# Tuning a minibinder against a DOMON domain protein

The target is a DOMON domain-containing protein from Panagrolaimidae, possibly just one domain of it: MFPSRKHHLILCSLVTLLEKMASEISLLTNKDCGEDFGCWSFPKDCVDEECHGILKWKLLNQRHFRFEMQAKDVSNFEQGRYMAFGFSEDTFMGDDTVIECVIDADGISGTTFISFNEGLNNVQLLDASEKMMKDREILLKDGKMVCKFELDMTMTDVEEDEKASIYDLHNSTWTLLFASGSTIPSTGEKLIHSLDEGDEFYPWKTTEEIRLDQNTVVTEMRQ

The starting design is a 94-residue minibinder: LPLLEIASDIEEYPDHIELVLRVRFRLLAEAIAKLVNDGLGKLGISVKVVPSGSGDPNDVFLVIRIRNSGHPSSFRVEVMRLVVDFIREIVDDQ

A model of the two together, with the target as the first chain:
Amino acid sequence: MFPSRKHHLILCSLVTLLEKMASEISLLTNKDCGEDFGCWSFPKDCVDEECHGILKWKLLNQRHFRFEMQAKDVSNFEQGRYMAFGFSEDTFMGDDTVIECVIDADGISGTTFISFNEGLNNVQLLDASEKMMKDREILLKDGKMVCKFELDMTMTDVEEDEKASIYDLHNSTWTLLFASGSTIPSTGEKLIHSLDEGDEFYPWKTTEEIRLDQNTVVTEMRQ
Amino acid sequence: LPLLEIASDIEEYPDHIELVLRVRFRLLAEAIAKLVNDGLGKLGISVKVVPSGSGDPNDVFLVIRIRNSGHPSSFRVEVMRLVVDFIREIVDDQ
């Protein structure tokens, strides 16, 4: 008549299939760094799941990047969480281009943004995020946030005021910055990261300048 | 007129994709929506029943939405295809 025992059994099989398909996305490895990818892994000398965070980049052509990001989930909170990597012309936070991943409180839904740090404020660039970021893959697994995407630096049709806030990542040297934290569930607005030095989730930065057009392995960093 | 038909293309939005089906049996549509929401809701899949505007109370739309869950667009499209196939099987068994 209406949905029957047969349909409930098929639904259970469909749920299992969808969960299996979703689980095929794996955690990052830093064992291929310096070959196919440039990388920043922290703390220094960490390997794979031992790392608190991993940033991988590859310049696919002169203006397209593949980015892969992973970081320890900030908690088992009922709130959303974020991880963010900043590209700065100096060693201080402020006036930075940022790539970020936000995973909702359910641990399943999320997206990526390109954003801009102006001093201590972060502004998500919604038009740029929609037009420049493609092929998003986002996973919360085994206490890690994982995000992968392509970033198109040609910025075709991006609003001019948003373009002005985005550095040419492919054509300079950068200090890399990392922060993570919780979000407000109803808005996805990022809460401030840890300010307590010595806290596991206190931000990281490189102490060397990095070019993203090379598969460099970062070796100089601090919390 | 067919009991079920596809009423839209897959439409992409920033936080989800959407497909609309037309179902000419409101109680069946509501039962399908409950089944999908109860069983697949945790995976970011939802179904809403909306009047079609035809004047026939049995003539409704099933609005299927799949939220971004960190997977590429091709994955969500494949999931949509599997959900539609499941719904069609329920309807075909009536």

The site follows a largely hydrophobic helix near the target's N-terminus, from F2 and P3 past L11, L14 and L18 to A22, and extends to a strand carrying E137 and I138. Every structure and binding effect here is computed, not measured. Each variant changes the incumbent, the best binder so far, and is compared with it.

## Along the target's N-terminal helix

Problem: Does F86L improve complementarity with the target?

Solution: No, predicted binding worsens. The binder's F86 projects from its second helix onto the target's H7, I10, L11 and L14. Leucine is smaller and probably cannot cover that patch, though the variant yields no reliable complex to inspect. F86 stays.

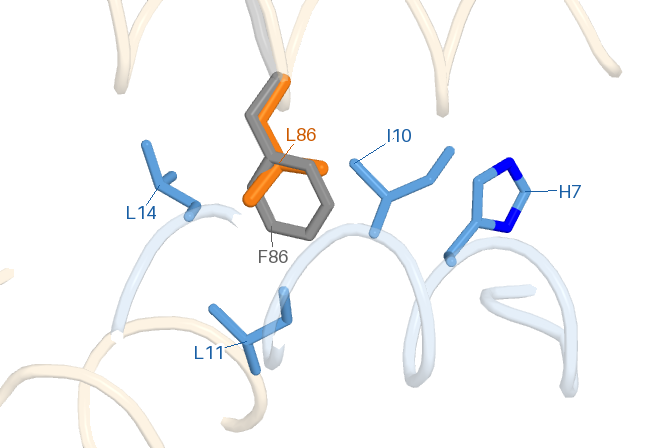
F86L laid onto the earlier pose near target H7, I10, L11 and L14, with the old side chain gray, the new one orange and target residues blue. Throughout, dashed lines are the polar contacts of just the one model drawn; the discussion ignores those that don't recur across predictions.

Problem: What's the verdict on F25L, A31F and L40Y together?

Solution: Unfavourable, with weaker predicted binding. In the incumbent, loop residue F25 meets the target's F2, while A31 and L40 in the first helix meet its P3 and L11. The larger rings may crowd this face, but with three changes and no dependable pose, none can be singled out. All are dropped.

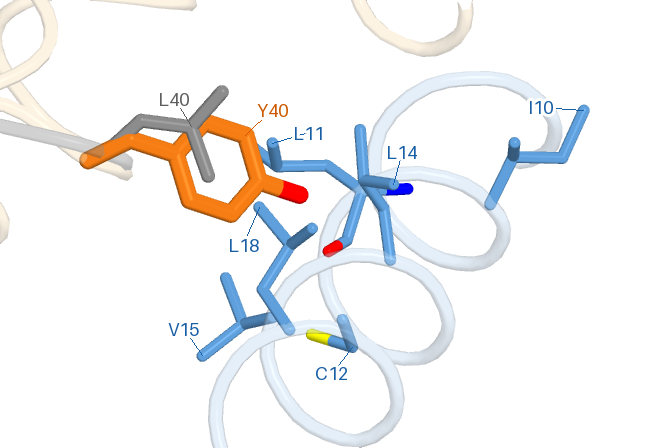
L40Y laid onto the earlier pose near target L11, L14, V15 and L18.

Problem: Does the binder bind better with F75L?

Solution: No, it is predicted to bind worse. F75, early in the second helix, rests against the target's M21 and A22. The variant cannot be placed with confidence, but leucine plausibly offers too little surface there. F75 stays.

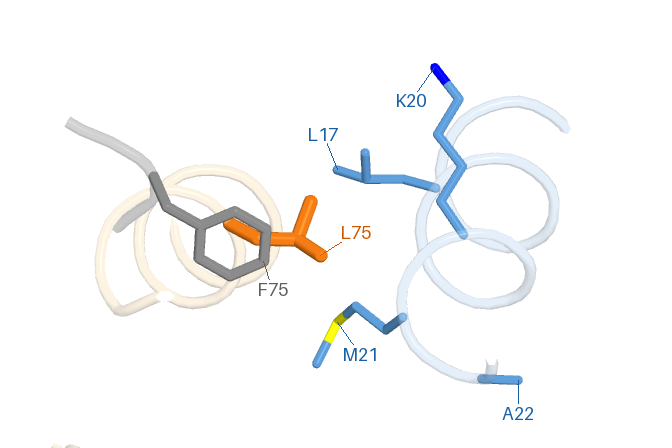
F75L with target L17, K20, M21 and A22.

Problem: Does I90Q make a better fit?

Solution: No, computed binding worsens. I90, late in the second helix, lies against the target's P3 and H7. A polar amide probably suits that spot less well, although the new pose is too uncertain to tell. I90 stays.

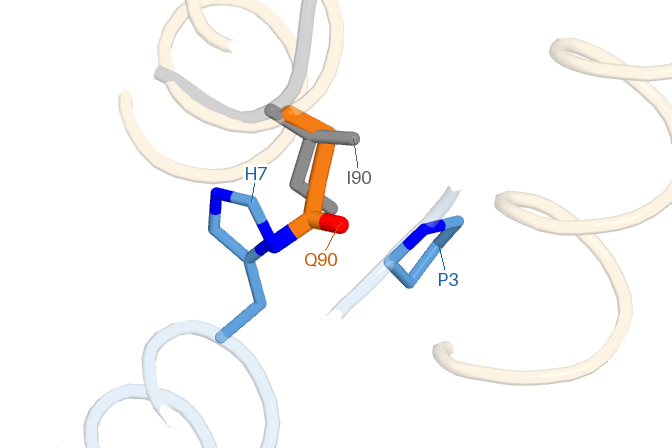
I90Q laid onto the earlier pose beside target P3 and H7.

## The binder's second helix and the loop leading in

Problem: What's the verdict on G70V?

Solution: Favourable: predicted binding improves greatly. The binder's loop residue G70 makes a backbone hydrogen bond with the target's I138. V70 gives that up and only grazes the target's A22 and I25. The binder's H71 leaves target I25 and its P72 leaves target E137, while its E12 gains contact with target K134 and a hydrogen bond to the D135 backbone, despite the neighbouring negative charge.

Valine itself touches little, so the benefit probably comes from restricting a flexible loop and reseating the binder. This variant becomes the incumbent.

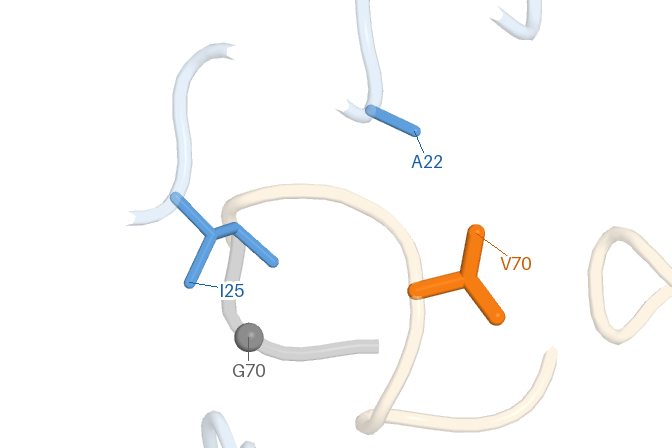
G70V near target A22 and I25, with the old binder laid onto the new pose.

Problem: Is binding better with E89P?

Solution: No, it is predicted to be worse. E89, in the second helix, forms a salt bridge with the target's K6, whereas proline just brushes target H7. Farther away, the binder's N68 and H71 lose hydrogen bonds to the target backbone. Proline lacks a backbone NH and may distort the helix, which could matter more than the lost charge. E89 stays.

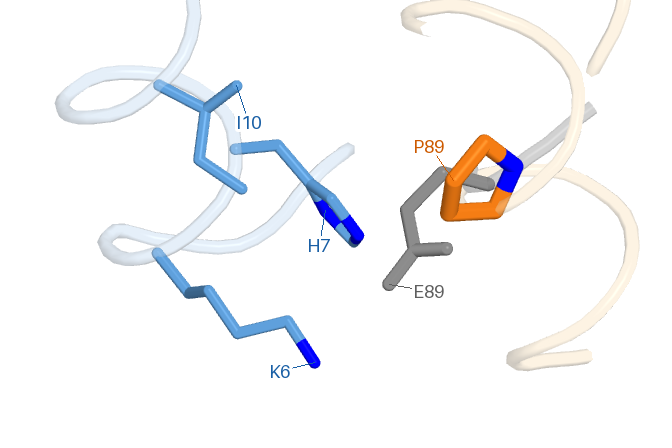
E89P with target K6, H7 and I10.

Problem: Do L27P, H71F and S73A improve complementarity?

Solution: Yes, modelled binding improves. In the loop, F71 trades histidine's hydrogen bond to the target's L18 backbone for nonpolar contact with L18, and still covers M21 and A22. A73, in the second helix, keeps the backbone hydrogen bond to target E137 and adds contact with that residue. P27, in the first helix, touches target F2 more lightly than leucine does.

Phenylalanine seems well suited to its greasy patch, but the credit belongs to the set. All three carry forward.

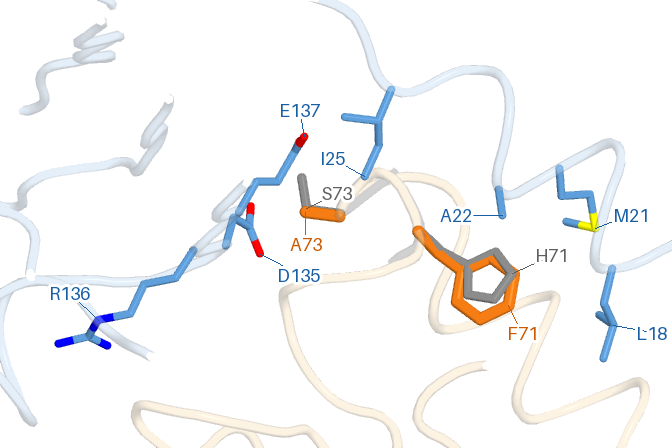
H71F and S73A with target L18, M21, A22, D135 and E137.

## Around the target's strands

Problem: What's the verdict on N68R?

Solution: Unfavourable, with weaker binding expected. The binder's loop residue N68 hydrogen-bonds to the target's G110 backbone, touches R136 and pairs backbone to backbone with I138. Arginine replaces all this with a salt bridge to target D135, and the binder's E12 loses its hold on target K134 and D135. The new charge pair apparently cannot replace a compact amide's fit. N68 stays.

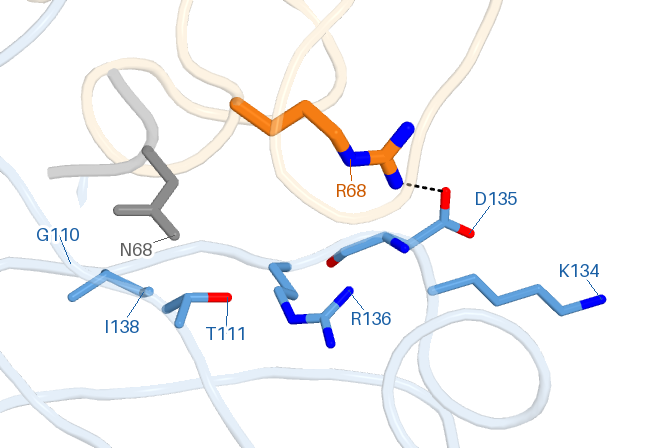
N68R with target G110, D135, R136 and I138.

Problem: Does the binder bind better with D15E?

Solution: Yes, it is predicted to bind better. Either acid in this loop only skims the target's G110 and T111, so direct contact does not explain the gain. The binder's P14 now meets target E130 and its N68 meets target I138, suggesting a small resettling. E15 joins the incumbent.

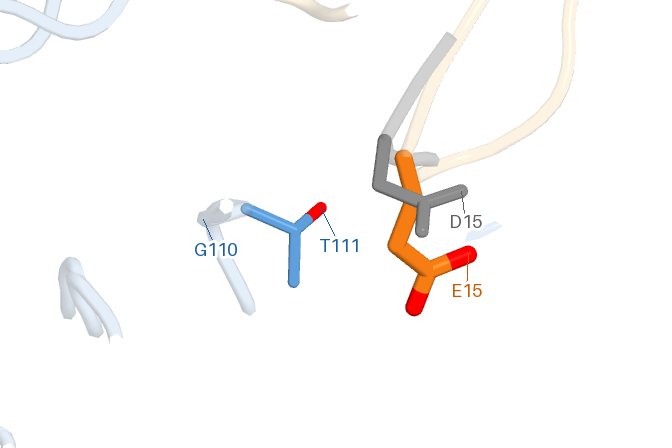
D15E beside target G110 and T111.

Problem: Does S69Y improve the fit?

Solution: No, predicted binding worsens sharply. Loop residue S69 hydrogen-bonds to the target's I108 backbone and nestles against I108 and I138. Tyrosine loses I108 and lies against R136 and I138, while the binder's E12 and P14 lose hydrogen bonds to the target. The ring is probably too bulky, and a new salt bridge from binder K42 to target E19 does not compensate. S69 stays.

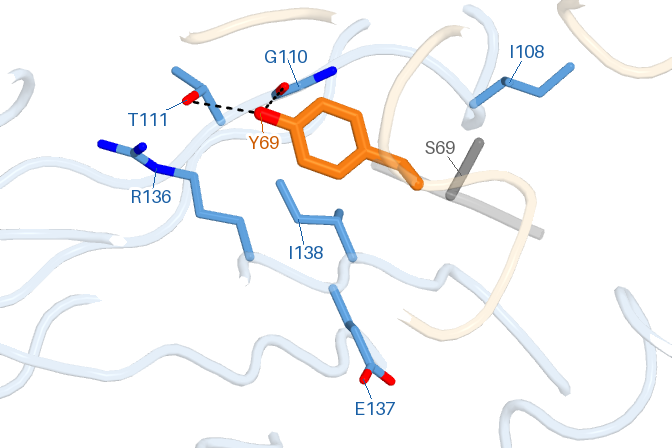
S69Y with target I108, R136 and I138.

Problem: What's the verdict on F71Y?

Solution: Strongly unfavourable, with much weaker computed binding. Both rings contact the target's L18, M21 and A22, yet with tyrosine the binder's E12 loses target K134 and D135. The added hydroxyl may be hard to accommodate and shift the binder, though the local contacts do not show why. F71 stays.

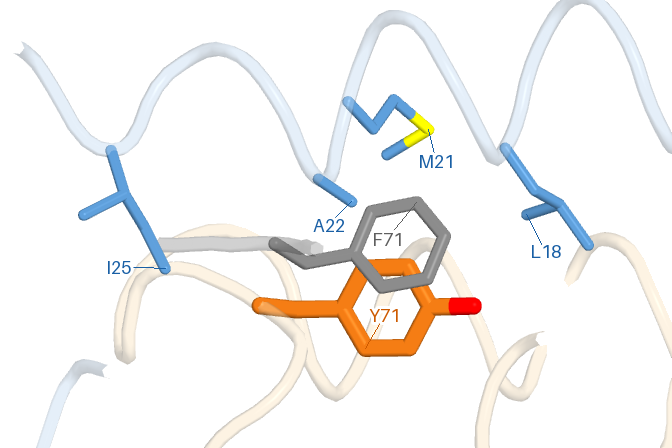
F71Y with target L18, M21, A22 and I25.

Problem: Is binding better with R76Q?

Solution: No, it is predicted to be far worse. From the second helix, R76 hydrogen-bonds to the backbone of the target's R136, which the shorter glutamine scarcely reaches. The binder's N68 also loses target G110 and I138, and its S69 loses contact with target I108. Arginine's reach probably steadies this whole region. R76 stays.

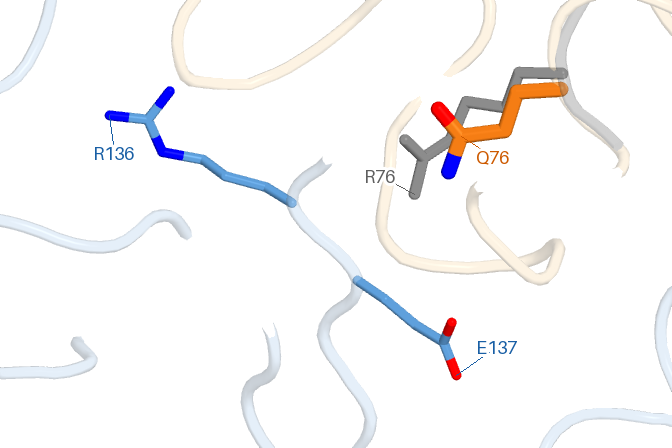
R76Q with target R136 and E137.

## The flanks of the interface

Problem: Does G39L improve complementarity?

Solution: No, modelled binding is much worse. G39, in the first helix, sits just within reach of the target's L11 and V15. Leucine makes fuller contact with L11, so the contacts alone do not explain the loss. Perhaps the helices approach too closely for a bulky side chain. G39 stays.

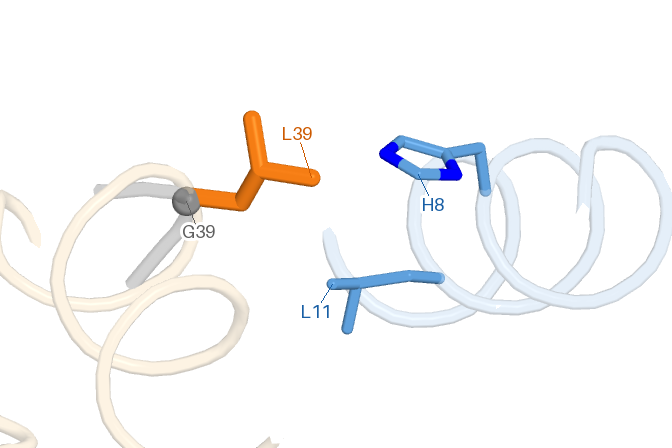
G39L with target H8 and L11.

Problem: What's the verdict on I45M?

Solution: Neutral. Predicted binding is about the same. This binder strand position makes only glancing contact with the target's L18 as either residue, so a hydrophobic swap probably matters little. The incumbent keeps I45.

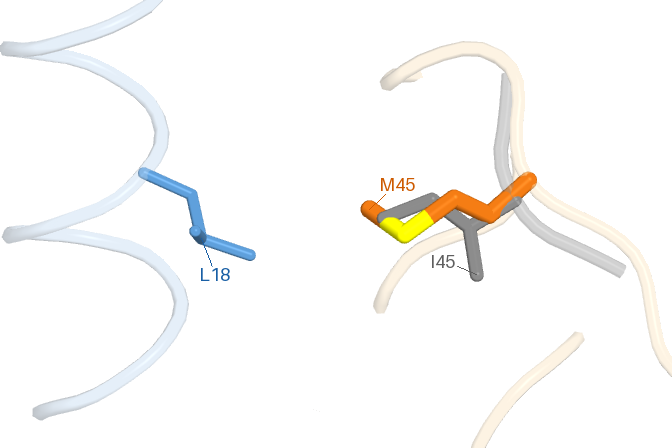
I45M beside target L18.

Problem: Does the binder bind better with N68S?

Solution: No, it is expected to bind far worse. Serine loses the links to the target's G110 and I138 and keeps only a faint touch on R136. The binder's E12 and P14 lose contacts too, while its L40, K42 and L43 gain some on the target helix. With both longer and shorter replacements faring worse, asparagine's size and hydrogen-bonding geometry seem to matter. N68 stays.

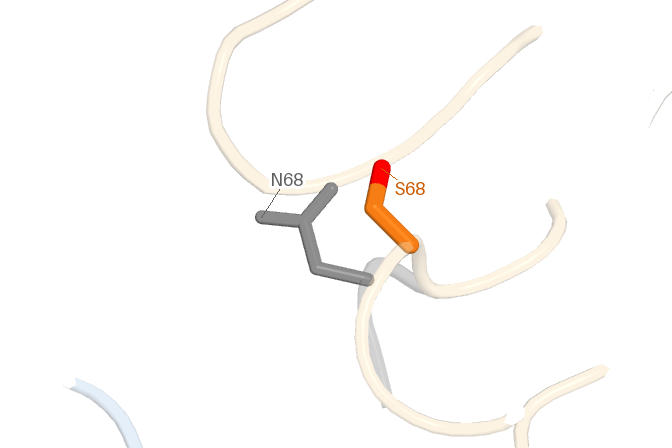
N68S with the old binder laid onto the new pose and no target residue close enough to draw.

Problem: Do E15D, L35K and L43A make a better fit?

Solution: No, predicted binding drops steeply, and no trustworthy pose emerges. E15D undoes an earlier gain. L35K puts a charge where the first helix meets the target's P3, H8 and L11, and L43A trims a loop residue touching target L18. Each could contribute, and none is kept.

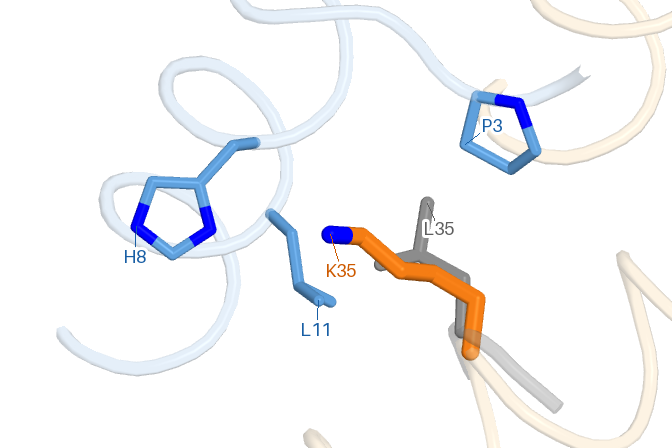
L35K with target P3, H8 and L11.

Problem: What's the verdict on E15M, E89R and D93E?

Solution: Neutral, with computed binding essentially unchanged. M15 lies more fully against the target's S109, G110 and T111. R89 still touches target I10 but puts a like charge beside K6, while E93, also in the second helix, keeps the salt bridge to K6 and the hydrogen bond to H7. Gains and losses may cancel, or position 89's salt bridge may be dispensable. The incumbent stands.

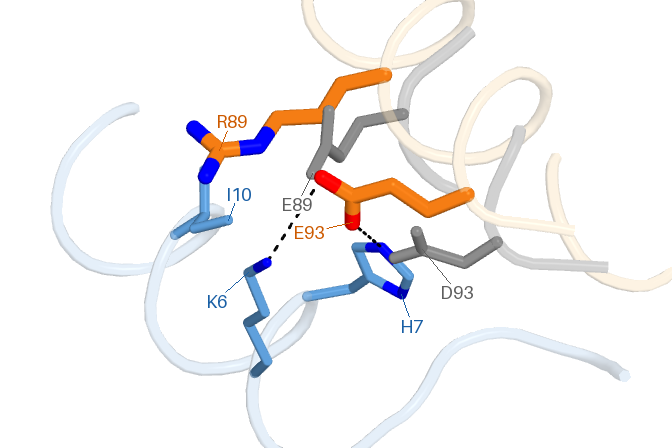
E89R and D93E with target K6, H7 and I10.

## The whole interface

The best design carries D15E, L27P, G70V, H71F and S73A, and is predicted to bind far better than the start, with a confidently modelled interface: LPLLEIASDIEEYPEHIELVLRVRFRPLAEAIAKLVNDGLGKLGISVKVVPSGSGDPNDVFLVIRIRNSVFPASFRVEVMRLVVDFIREIVDDQ

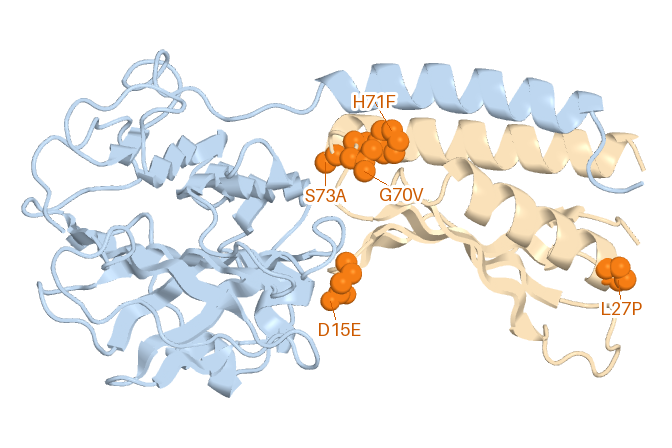
The final complex, with the target pale blue, the binder pale orange and side chains that differ from the start as orange spheres.

Along the target's helix, the predictions favour a hydrophobic binder face: F86 over target H7 to L14, F71 and F75 around target M21, and I90 by target H7. The binder's L35, L40 and L43 line this face too, though none is tested alone. An acid at binder position 93 pairs with target K6.

By the target's strands, the predictions favour precise hydrogen bonds to its backbone, from the binder's N68 to G110 and I138, S69 to I108, and R76 to R136. They also prefer valine to glycine at binder position 70, and glutamate to aspartate at 15.

The computed results argue against shrinking F75 or F86, adding bulk at 39 or 69, a hydroxyl on F71, proline at 89, glutamine at 76 or 90, and resizing N68, even when the change brings a new salt bridge.